Side chains at the interface of a nanobody and a DUF2185 protein

The starting design was a nanobody modelled with all three of its binding loops, the CDRs, against a DUF2185 domain-containing protein from Gammaproteobacteria.

Target sequence: MKFNDNYGVYVCPHVFNQESPVFVCVRDPDGDWQFFCHDEECPENSEPHLIGVGHLTEADPSINELTTLAPNTFAERQSPEEPWLFGEIE

Starting nanobody: DVQLVESGGGLVQAGGSLRLSCAASGFIFSFHSMYWGRQAPGKGREWVSDIKTRSGETYYASSVKGRFTISRDNAKNTLYLQMNNLKPEDTALYYCVKEDRIFWYDYEVWGQGTQVTVSS

The two are predicted to dock like this:
Amino acid sequence: MKFNDNYGVYVCPHVFNQESPVFVCVRDPDGDWQFFCHDEECPENSEPHLIGVGHLTEADPSINELTTLAPNTFAERQSPEEPWLFGEIE
Amino acid sequence: DVQLVESGGGLVQAGGSLRLSCAASGFIFSFHSMYWGRQAPGKGREWVSDIKTRSGETYYASSVKGRFTISRDNAKNTLYLQMNNLKPEDTALYYCVKEDRIFWYDYEVWGQGTQVTVSS
Repeated sequence: MKFNDNYGVYVCPHVFNQESPVFVCVRDPDGDWQFFCHDEECPENSEPHLIGVGHLTEADPSINELTTLAPNTFAERQSPEEPWLFGEIE
Repeated sequence: DVQLVESGGGLVQAGGSLRLSCAASGFIFSFHSMYWGRQAPGKGREWVSDIKTRSGETYYASSVKGRFTISRDNAKNTLYLQMNNLKPEDTALYYCVKEDRIFWYDYEVWGQGTQVTVSS
């Protein structure tokens, strides 16, 4: 299963500017996907960008593994070459 | 599943010391700032100290600054709080806390807590 390329998702500025690959994904309580670099302070110190998810999946097909993420859950990985670790947010 | 398990609490006389530990699992520990909170009987939850991930910057509530030291060991997925010169007002249930990485929401995962009781 994969995302429709035009589906809108939120990204932190470091992912948006291609300064970092995706390390963290959260599906928020509204059911939207949010993608982050590894900087823990990024959500607190920045504004999200809305993009078509195809911009992420073209560069990294492993993003399509996250289509099954339920609201209020996360996926994290140590690097783009490592598998996703799944868990719940509260 | 995210788990935070605190230990090291106990009964200690004023002026004594305790070292709290928090074992973390179910997430990439090194990606997250961690903090200690506490709740005294009949009081609200209070922020005590936090530690940033890679920089190692530490921050303290004014009531504990100079007496408490937060630290972490990312290789062991463990957060610590060294508490020195304990006072009766430090009596509380101490919690390890993980902040979730999310825009617009403010979610945190709290452990079960470890009791610290300081007698005069």

With each chain numbered sequentially, rather than by an antibody scheme, CDR1 lay against the target's strands around Phe74 and Glu76, and CDR2 sat beside the target's Glu40. CDR3 spread over target Val26, Gln34, Phe36 and the neighbouring loops. All structures and outcomes here were computed, and none was measured. Each round altered the best nanobody so far, called the parent sequence.

Round 1 put asparagine in place of Ile102, a CDR3 residue that rested on target Val26 and Asp28. Predicted binding went down, and the parent sequence stayed. The asparagine only grazed the target, and the binder's Tyr105 lost contact with target Asp28 and Pro29. A small amide probably suited this partly hydrophobic surface poorly.

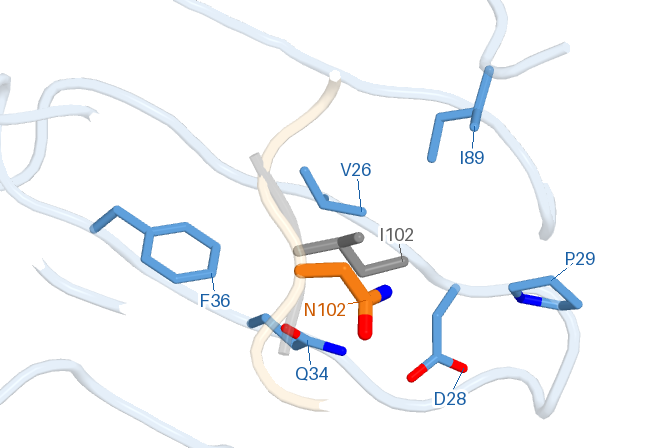
Asparagine (orange) in place of Ile102 (gray), with target residues including Val26, Asp28 and Phe36 in blue. Dashes in these pictures mark polar contacts in a single prediction; the discussion ignores those that don't recur across predictions.

Round 2 combined asparagine in place of Phe31 with phenylalanine in place of Ile102. In CDR1, Phe31 had touched target Phe23, Val24, His38 and Arg77. Of the two sequences, neither was predicted to bind clearly better, so the parent was kept. Asn31 hydrogen-bonded to target His38 and Gln78, while Phe102 met target Val26, Phe36 and Ile89. Both replacements may have been tolerated, or one may have offset the other.

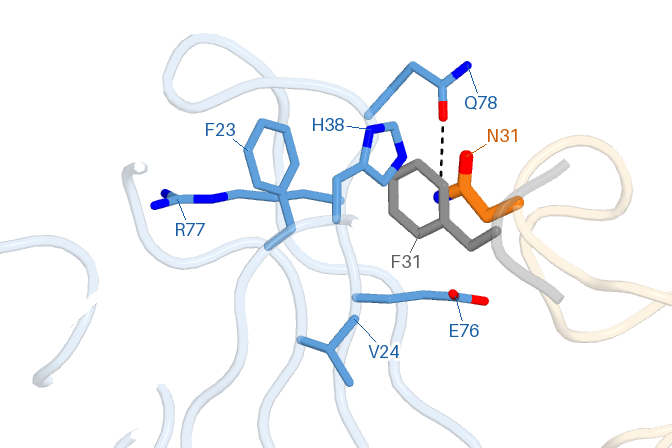
Asparagine in place of Phe31, with target Phe23, Val24, His38 and Gln78.

Round 3 tried leucine in place of Phe27, whose CDR1 ring lay against target Phe74. This appeared to leave predicted affinity far lower. The variant could not be placed reliably on the target, so no contacts explained the result, although the pairing of two aromatic rings may have mattered.

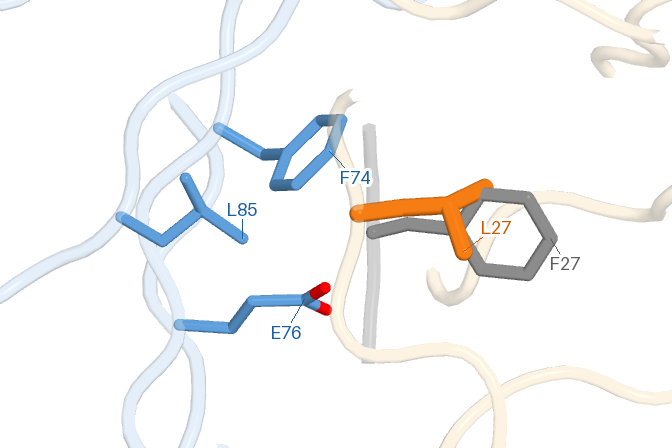
Leucine in place of Phe27, with target Phe74, Glu76 and Leu85.

Round 4 introduced arginine in place of Phe31, beside target Phe23 and Arg77, and phenylalanine in place of Tyr107, a CDR3 residue touching target Pro29, Ile89 and Glu90. The pair greatly weakened predicted affinity. No dependable arrangement of the complex emerged, and neither replacement could be singled out.

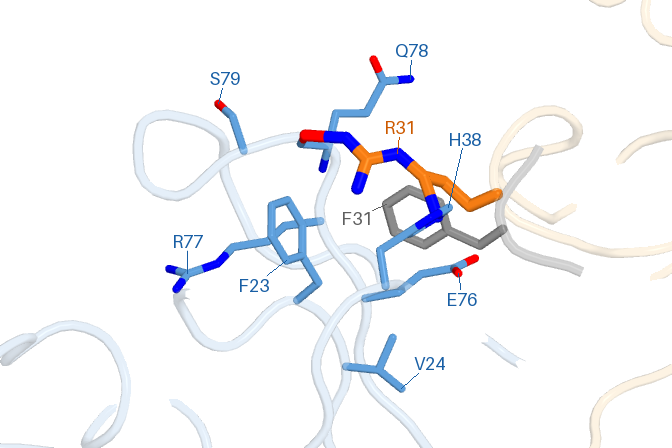
Arginine in place of Phe31, with target Phe23, Val24, His38 and Arg77.

Round 5 placed lysine in place of Arg54 in CDR2 and tryptophan in place of Phe103 in CDR3. The arginine had only brushed target His38, while the phenylalanine sat among target Cys12, Gln34, Phe36 and Pro48. The binder's modelled grip was thereby tightened, and this variant became the parent sequence.

Lys54 formed a salt bridge with target Asp39, and the binder's Arg101 gained one with target Glu44. Trp103 kept the old contacts, reached target Tyr10, Val11, Pro43 and Glu47, and hydrogen-bonded to the target backbone at Pro43 and Ser46. Tryptophan's broader ring and its NH donor plausibly helped, but the credit could not be divided between the replacements.

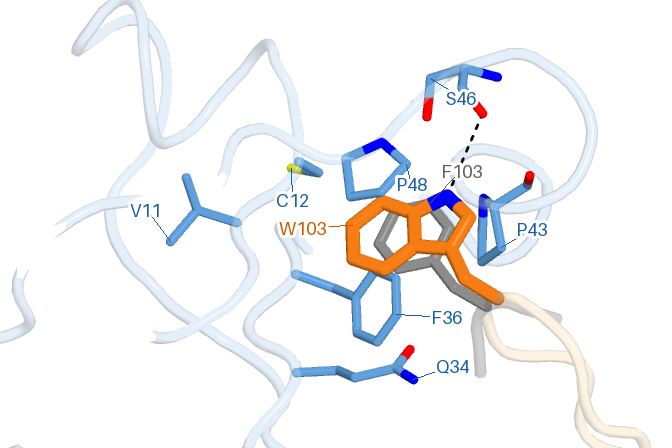
Tryptophan in place of Phe103, with target Cys12, Gln34, Phe36, Pro43, Ser46 and Pro48.

Round 6 paired isoleucine in place of Phe31, which now also touched target Glu76, with asparagine in place of Arg101, the CDR3 partner of target Glu44. Of the two sequences, the better predicted binder was the parent. Ile31 touched only target His38, and Asn101 reduced the salt bridge to a hydrogen bond. Lost packing, lost charge attraction or both could have been responsible.

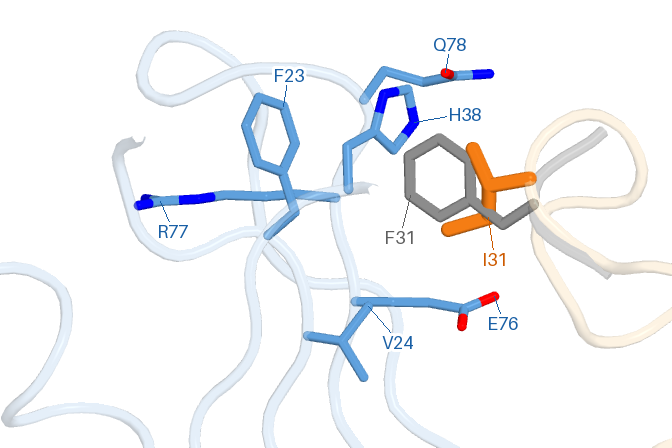
Isoleucine in place of Phe31, with target Phe23, Val24, His38 and Glu76.

Round 7 put proline in place of Trp103, which nestled among target Gln34, Phe36, Pro43 and Pro48. Computed affinity seemed to end up far lower, and the binder's position became uncertain. Proline has neither a broad aromatic face nor a backbone NH, and it may also have bent the loop.

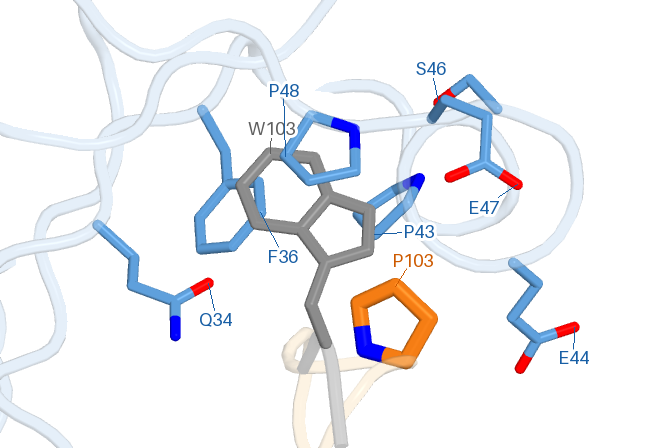
Proline in place of Trp103, with target Gln34, Phe36, Pro43 and Pro48.

Round 8 tested isoleucine in place of Tyr105, a CDR3 residue that leaned on target Asp28 and Pro29 and hydrogen-bonded to Asp30. The replacement weakened predicted affinity. Only the Pro29 contact survived, suggesting that this acidic target loop suited the long reach of tyrosine's ring and hydroxyl.

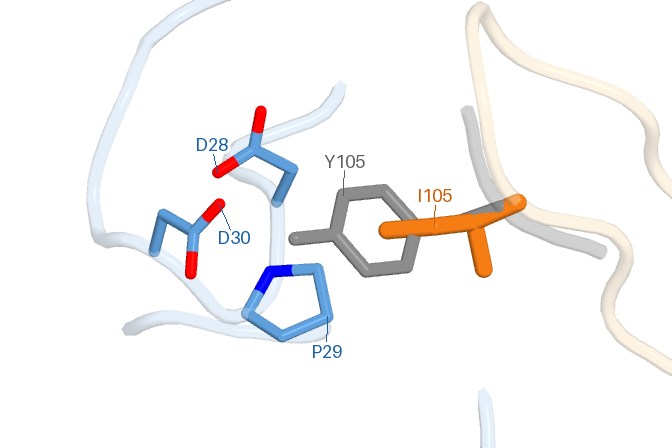
Isoleucine in place of Tyr105, with target Asp28, Pro29 and Asp30.

Round 9 brought histidine in place of Tyr105, against that same loop, and valine in place of Ile28, which ran along target Glu76, Arg77 and Gln78 from CDR1. So altered, the binder had a looser predicted grip. Both new residues kept their predecessors' contacts, although the binder's Phe31 lost touch with target Val24. The contacts did little to explain the decline.

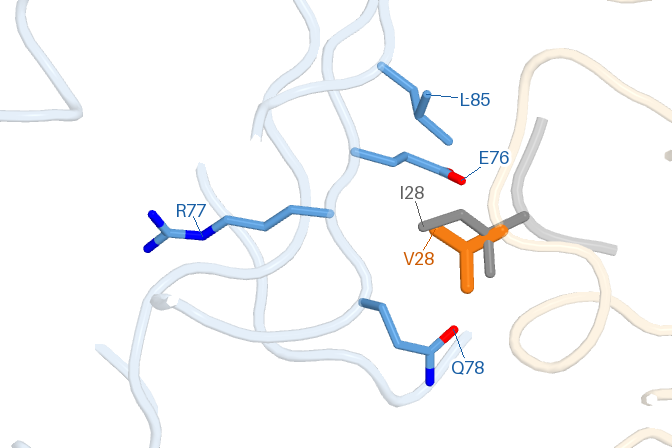
Valine in place of Ile28, with target Glu76, Arg77 and Gln78.

Round 10 put glycine in place of Thr53, a CDR2 residue that pressed against target Glu40 and hydrogen-bonded to it through both side chain and backbone. Predicted binding went up, and the variant became the parent sequence. Gly53 kept the backbone bond. The binder's Lys54 gained a backbone bond to Glu40 as its Ser33 lost one, and its Lys52 reached target Glu41. Removing the side chain perhaps let the loop settle more comfortably around Glu40.

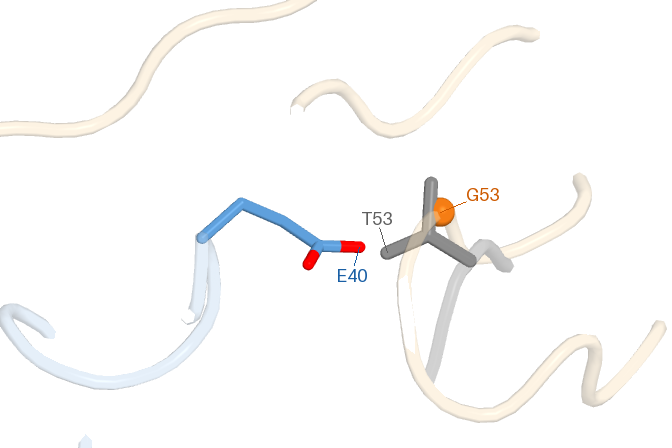
Glycine in place of Thr53, with target Glu40.

Round 11 combined tryptophan in place of Asp100, a CDR3 residue touching target Ile89, with valine in place of Tyr105, which spanned target Asp28 to Asp30. Expected binding went down. Trp100 added contacts with target Val26, Phe74 and Glu76, but Val105 held only target Pro29. Losing the tyrosine was a plausible cause, given round 8, though the tryptophan's own effect remained unknown.

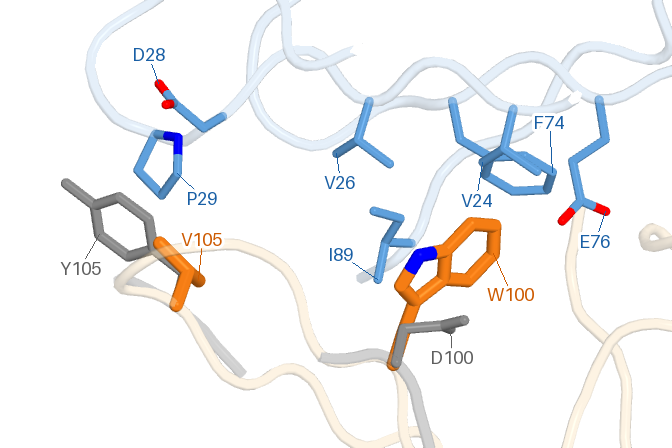
Tryptophan in place of Asp100 and valine in place of Tyr105, with target Val26, Pro29, Phe74 and Ile89.

Round 12 tried isoleucine in place of Phe27, the partner of target Phe74, and glycine in place of Arg101, the partner of target Glu44. Between parent and variant, the parent was by far the better predicted binder. Ile27 merely skimmed the Phe74 patch, and Gly101 scarcely reached target Pro43. An aromatic contact and a salt bridge disappeared together, and both losses may have counted.

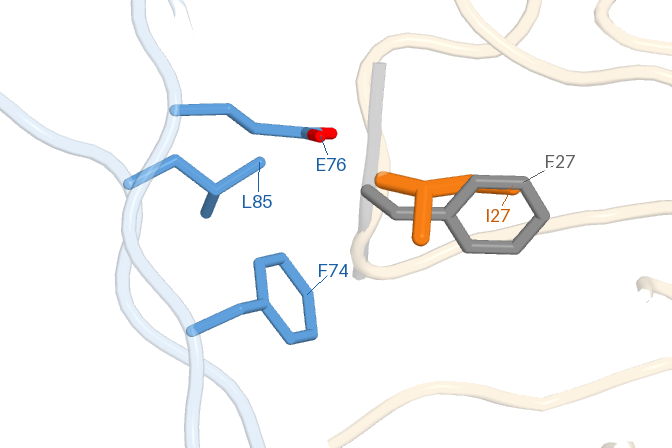
Isoleucine in place of Phe27, with target Phe74, Glu76 and Leu85.

Round 13 introduced glutamine in place of Gly53, whose backbone bonded to target Glu40, and asparagine in place of Trp103, which covered the site around target Phe36 and Pro48. These appeared to leave modelled affinity much lower. No trustworthy bound position was found. Removal of the large ring was a likely contributor, in keeping with round 7, but the glutamine could also have interfered.

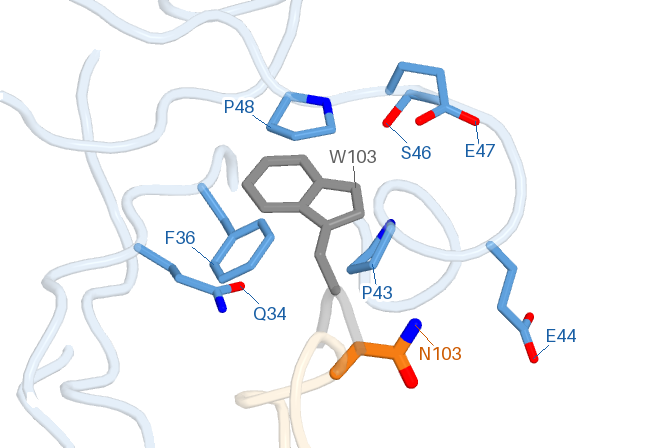
Asparagine in place of Trp103, with the variant laid onto the parent's pose beside target Gln34, Phe36, Pro43 and Pro48.

Round 14 put isoleucine in place of Phe27 and glutamine in place of Phe31, the rings that met target Phe74 and the patch around target Phe23. Together they sharply weakened predicted affinity. Ile27 made only glancing contact. Gln31 kept target His38 and bonded to the backbone of Arg77, but lost Phe23 and Val24. Poorer CDR1 packing was the likely reason.

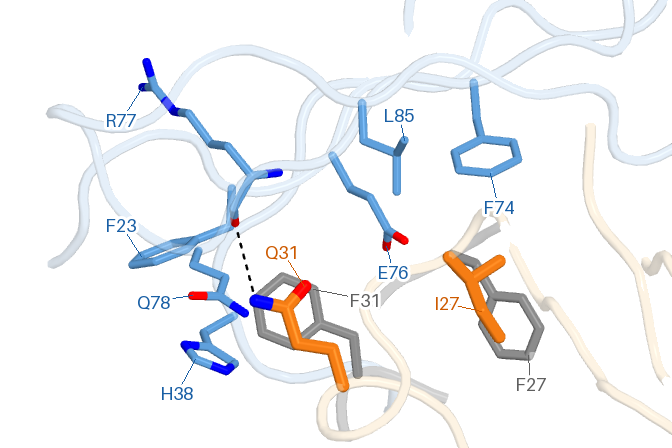
Glutamine in place of Phe31 and isoleucine in place of Phe27, with target Phe23, His38, Phe74 and Arg77.

Round 15 paired threonine in place of Ile28 with leucine in place of Phe31. Both old residues had touched target Glu76 and Arg77. The binder's computed grip was thereby greatly loosened. Thr28 added a hydrogen bond to Glu76, but neither new residue lay against Arg77, and Leu31 missed target Phe23 and Val24. The extra bond apparently did not repay the lost packing.

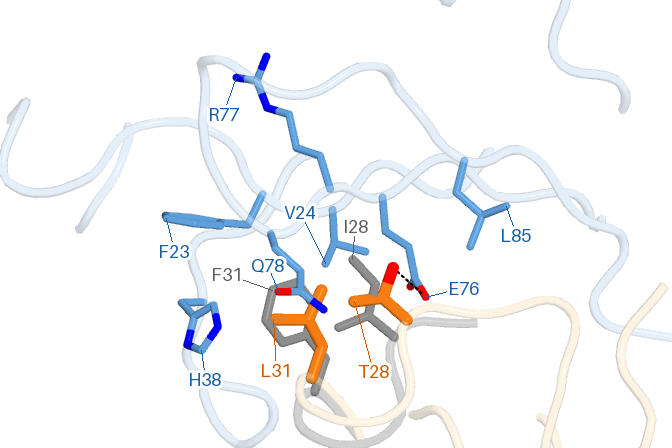
Leucine in place of Phe31 and threonine in place of Ile28, with target Phe23, Val24, Glu76 and Arg77.

Round 16 tested glutamine in place of Ile102, which by then contacted target Val26, Asp28, Gln34 and Phe36. Predicted binding fell steeply. Gln102 retained only Val26, and the binder's Arg101 lost its salt bridge to target Glu44. As in round 1, an amide seemed a poor substitute for a hydrophobic side chain that may have helped seat the loop.

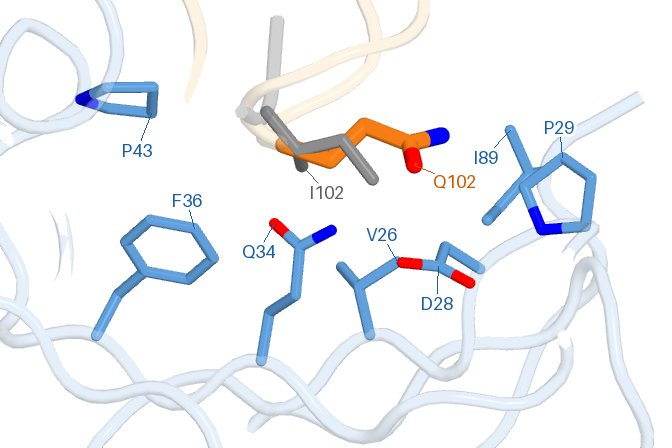
Glutamine in place of Ile102, with target Val26, Asp28, Gln34 and Phe36.

Round 17 put aspartate in place of both Ser33, which hydrogen-bonded from CDR1 to target Glu40, and Arg101, which paired with target Glu44. Of the two sequences, the parent was predicted to bind far better. Asp33 sat near target Glu40 and Glu41, Asp101 faced Glu44, and the backbone bonds from CDR2 to Glu40 vanished. Repulsion between negative charges was the probable cause, with each replacement's share unknown.

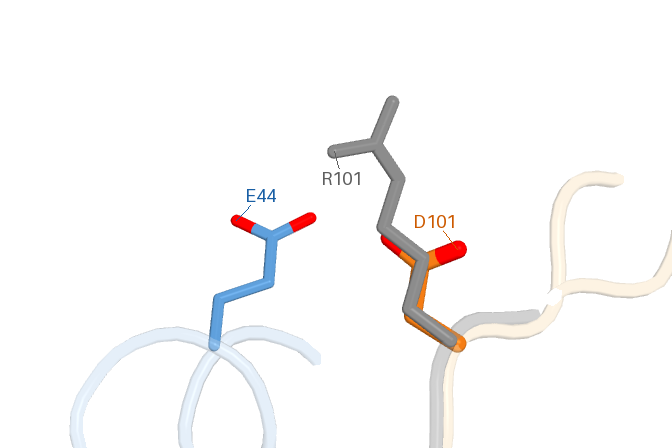
Aspartate in place of Arg101, with target Glu44.

The best design overall came from round 10 and carried glycine in place of Thr53, lysine in place of Arg54 and tryptophan in place of Phe103. It was predicted to bind far better than the start, and its interface was modelled with confidence.

Final nanobody: DVQLVESGGGLVQAGGSLRLSCAASGFIFSFHSMYWGRQAPGKGREWVSDIKGKSGETYYASSVKGRFTISRDNAKNTLYLQMNNLKPEDTALYYCVKEDRIWWYDYEVWGQGTQVTVSS

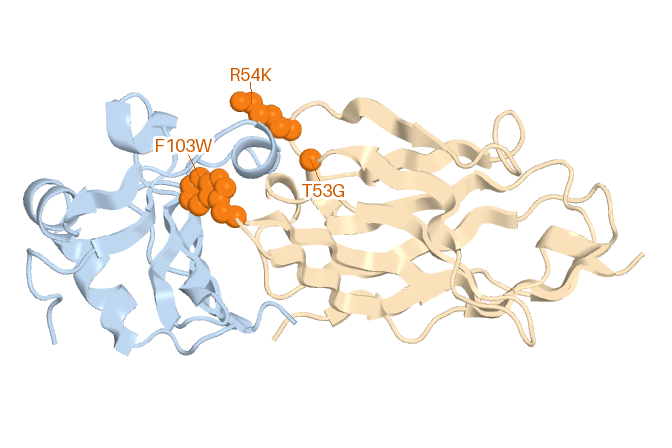
The whole final complex, with the target in pale blue, the binder in pale orange and the side chains that differ from the start as orange spheres.

Taken together, the predictions favored a CDR3 with a large aromatic residue at 103, a hydrophobic one at 102 over target Val26 and Phe36, and tyrosine at 105 along target Asp28 to Asp30. Tryptophan made the broadest contact at 103, although its gain came jointly with Lys54. In CDR1 they favored phenylalanine at 27 against target Phe74. Keeping the binder's Ile28 and Phe31 also looked prudent, but neither was replaced alone, and one variant with Asn31 held level.

Facing the target's acidic stretch from Asp39 to Glu44, the predictions favored glycine at binder position 53 and, on the evidence of paired replacements, serine at 33, lysine at 54 and arginine at 101. They argued against acidic side chains near that stretch, amides at 102, proline at 103, and aliphatic residues in place of the rings at 27 and 105.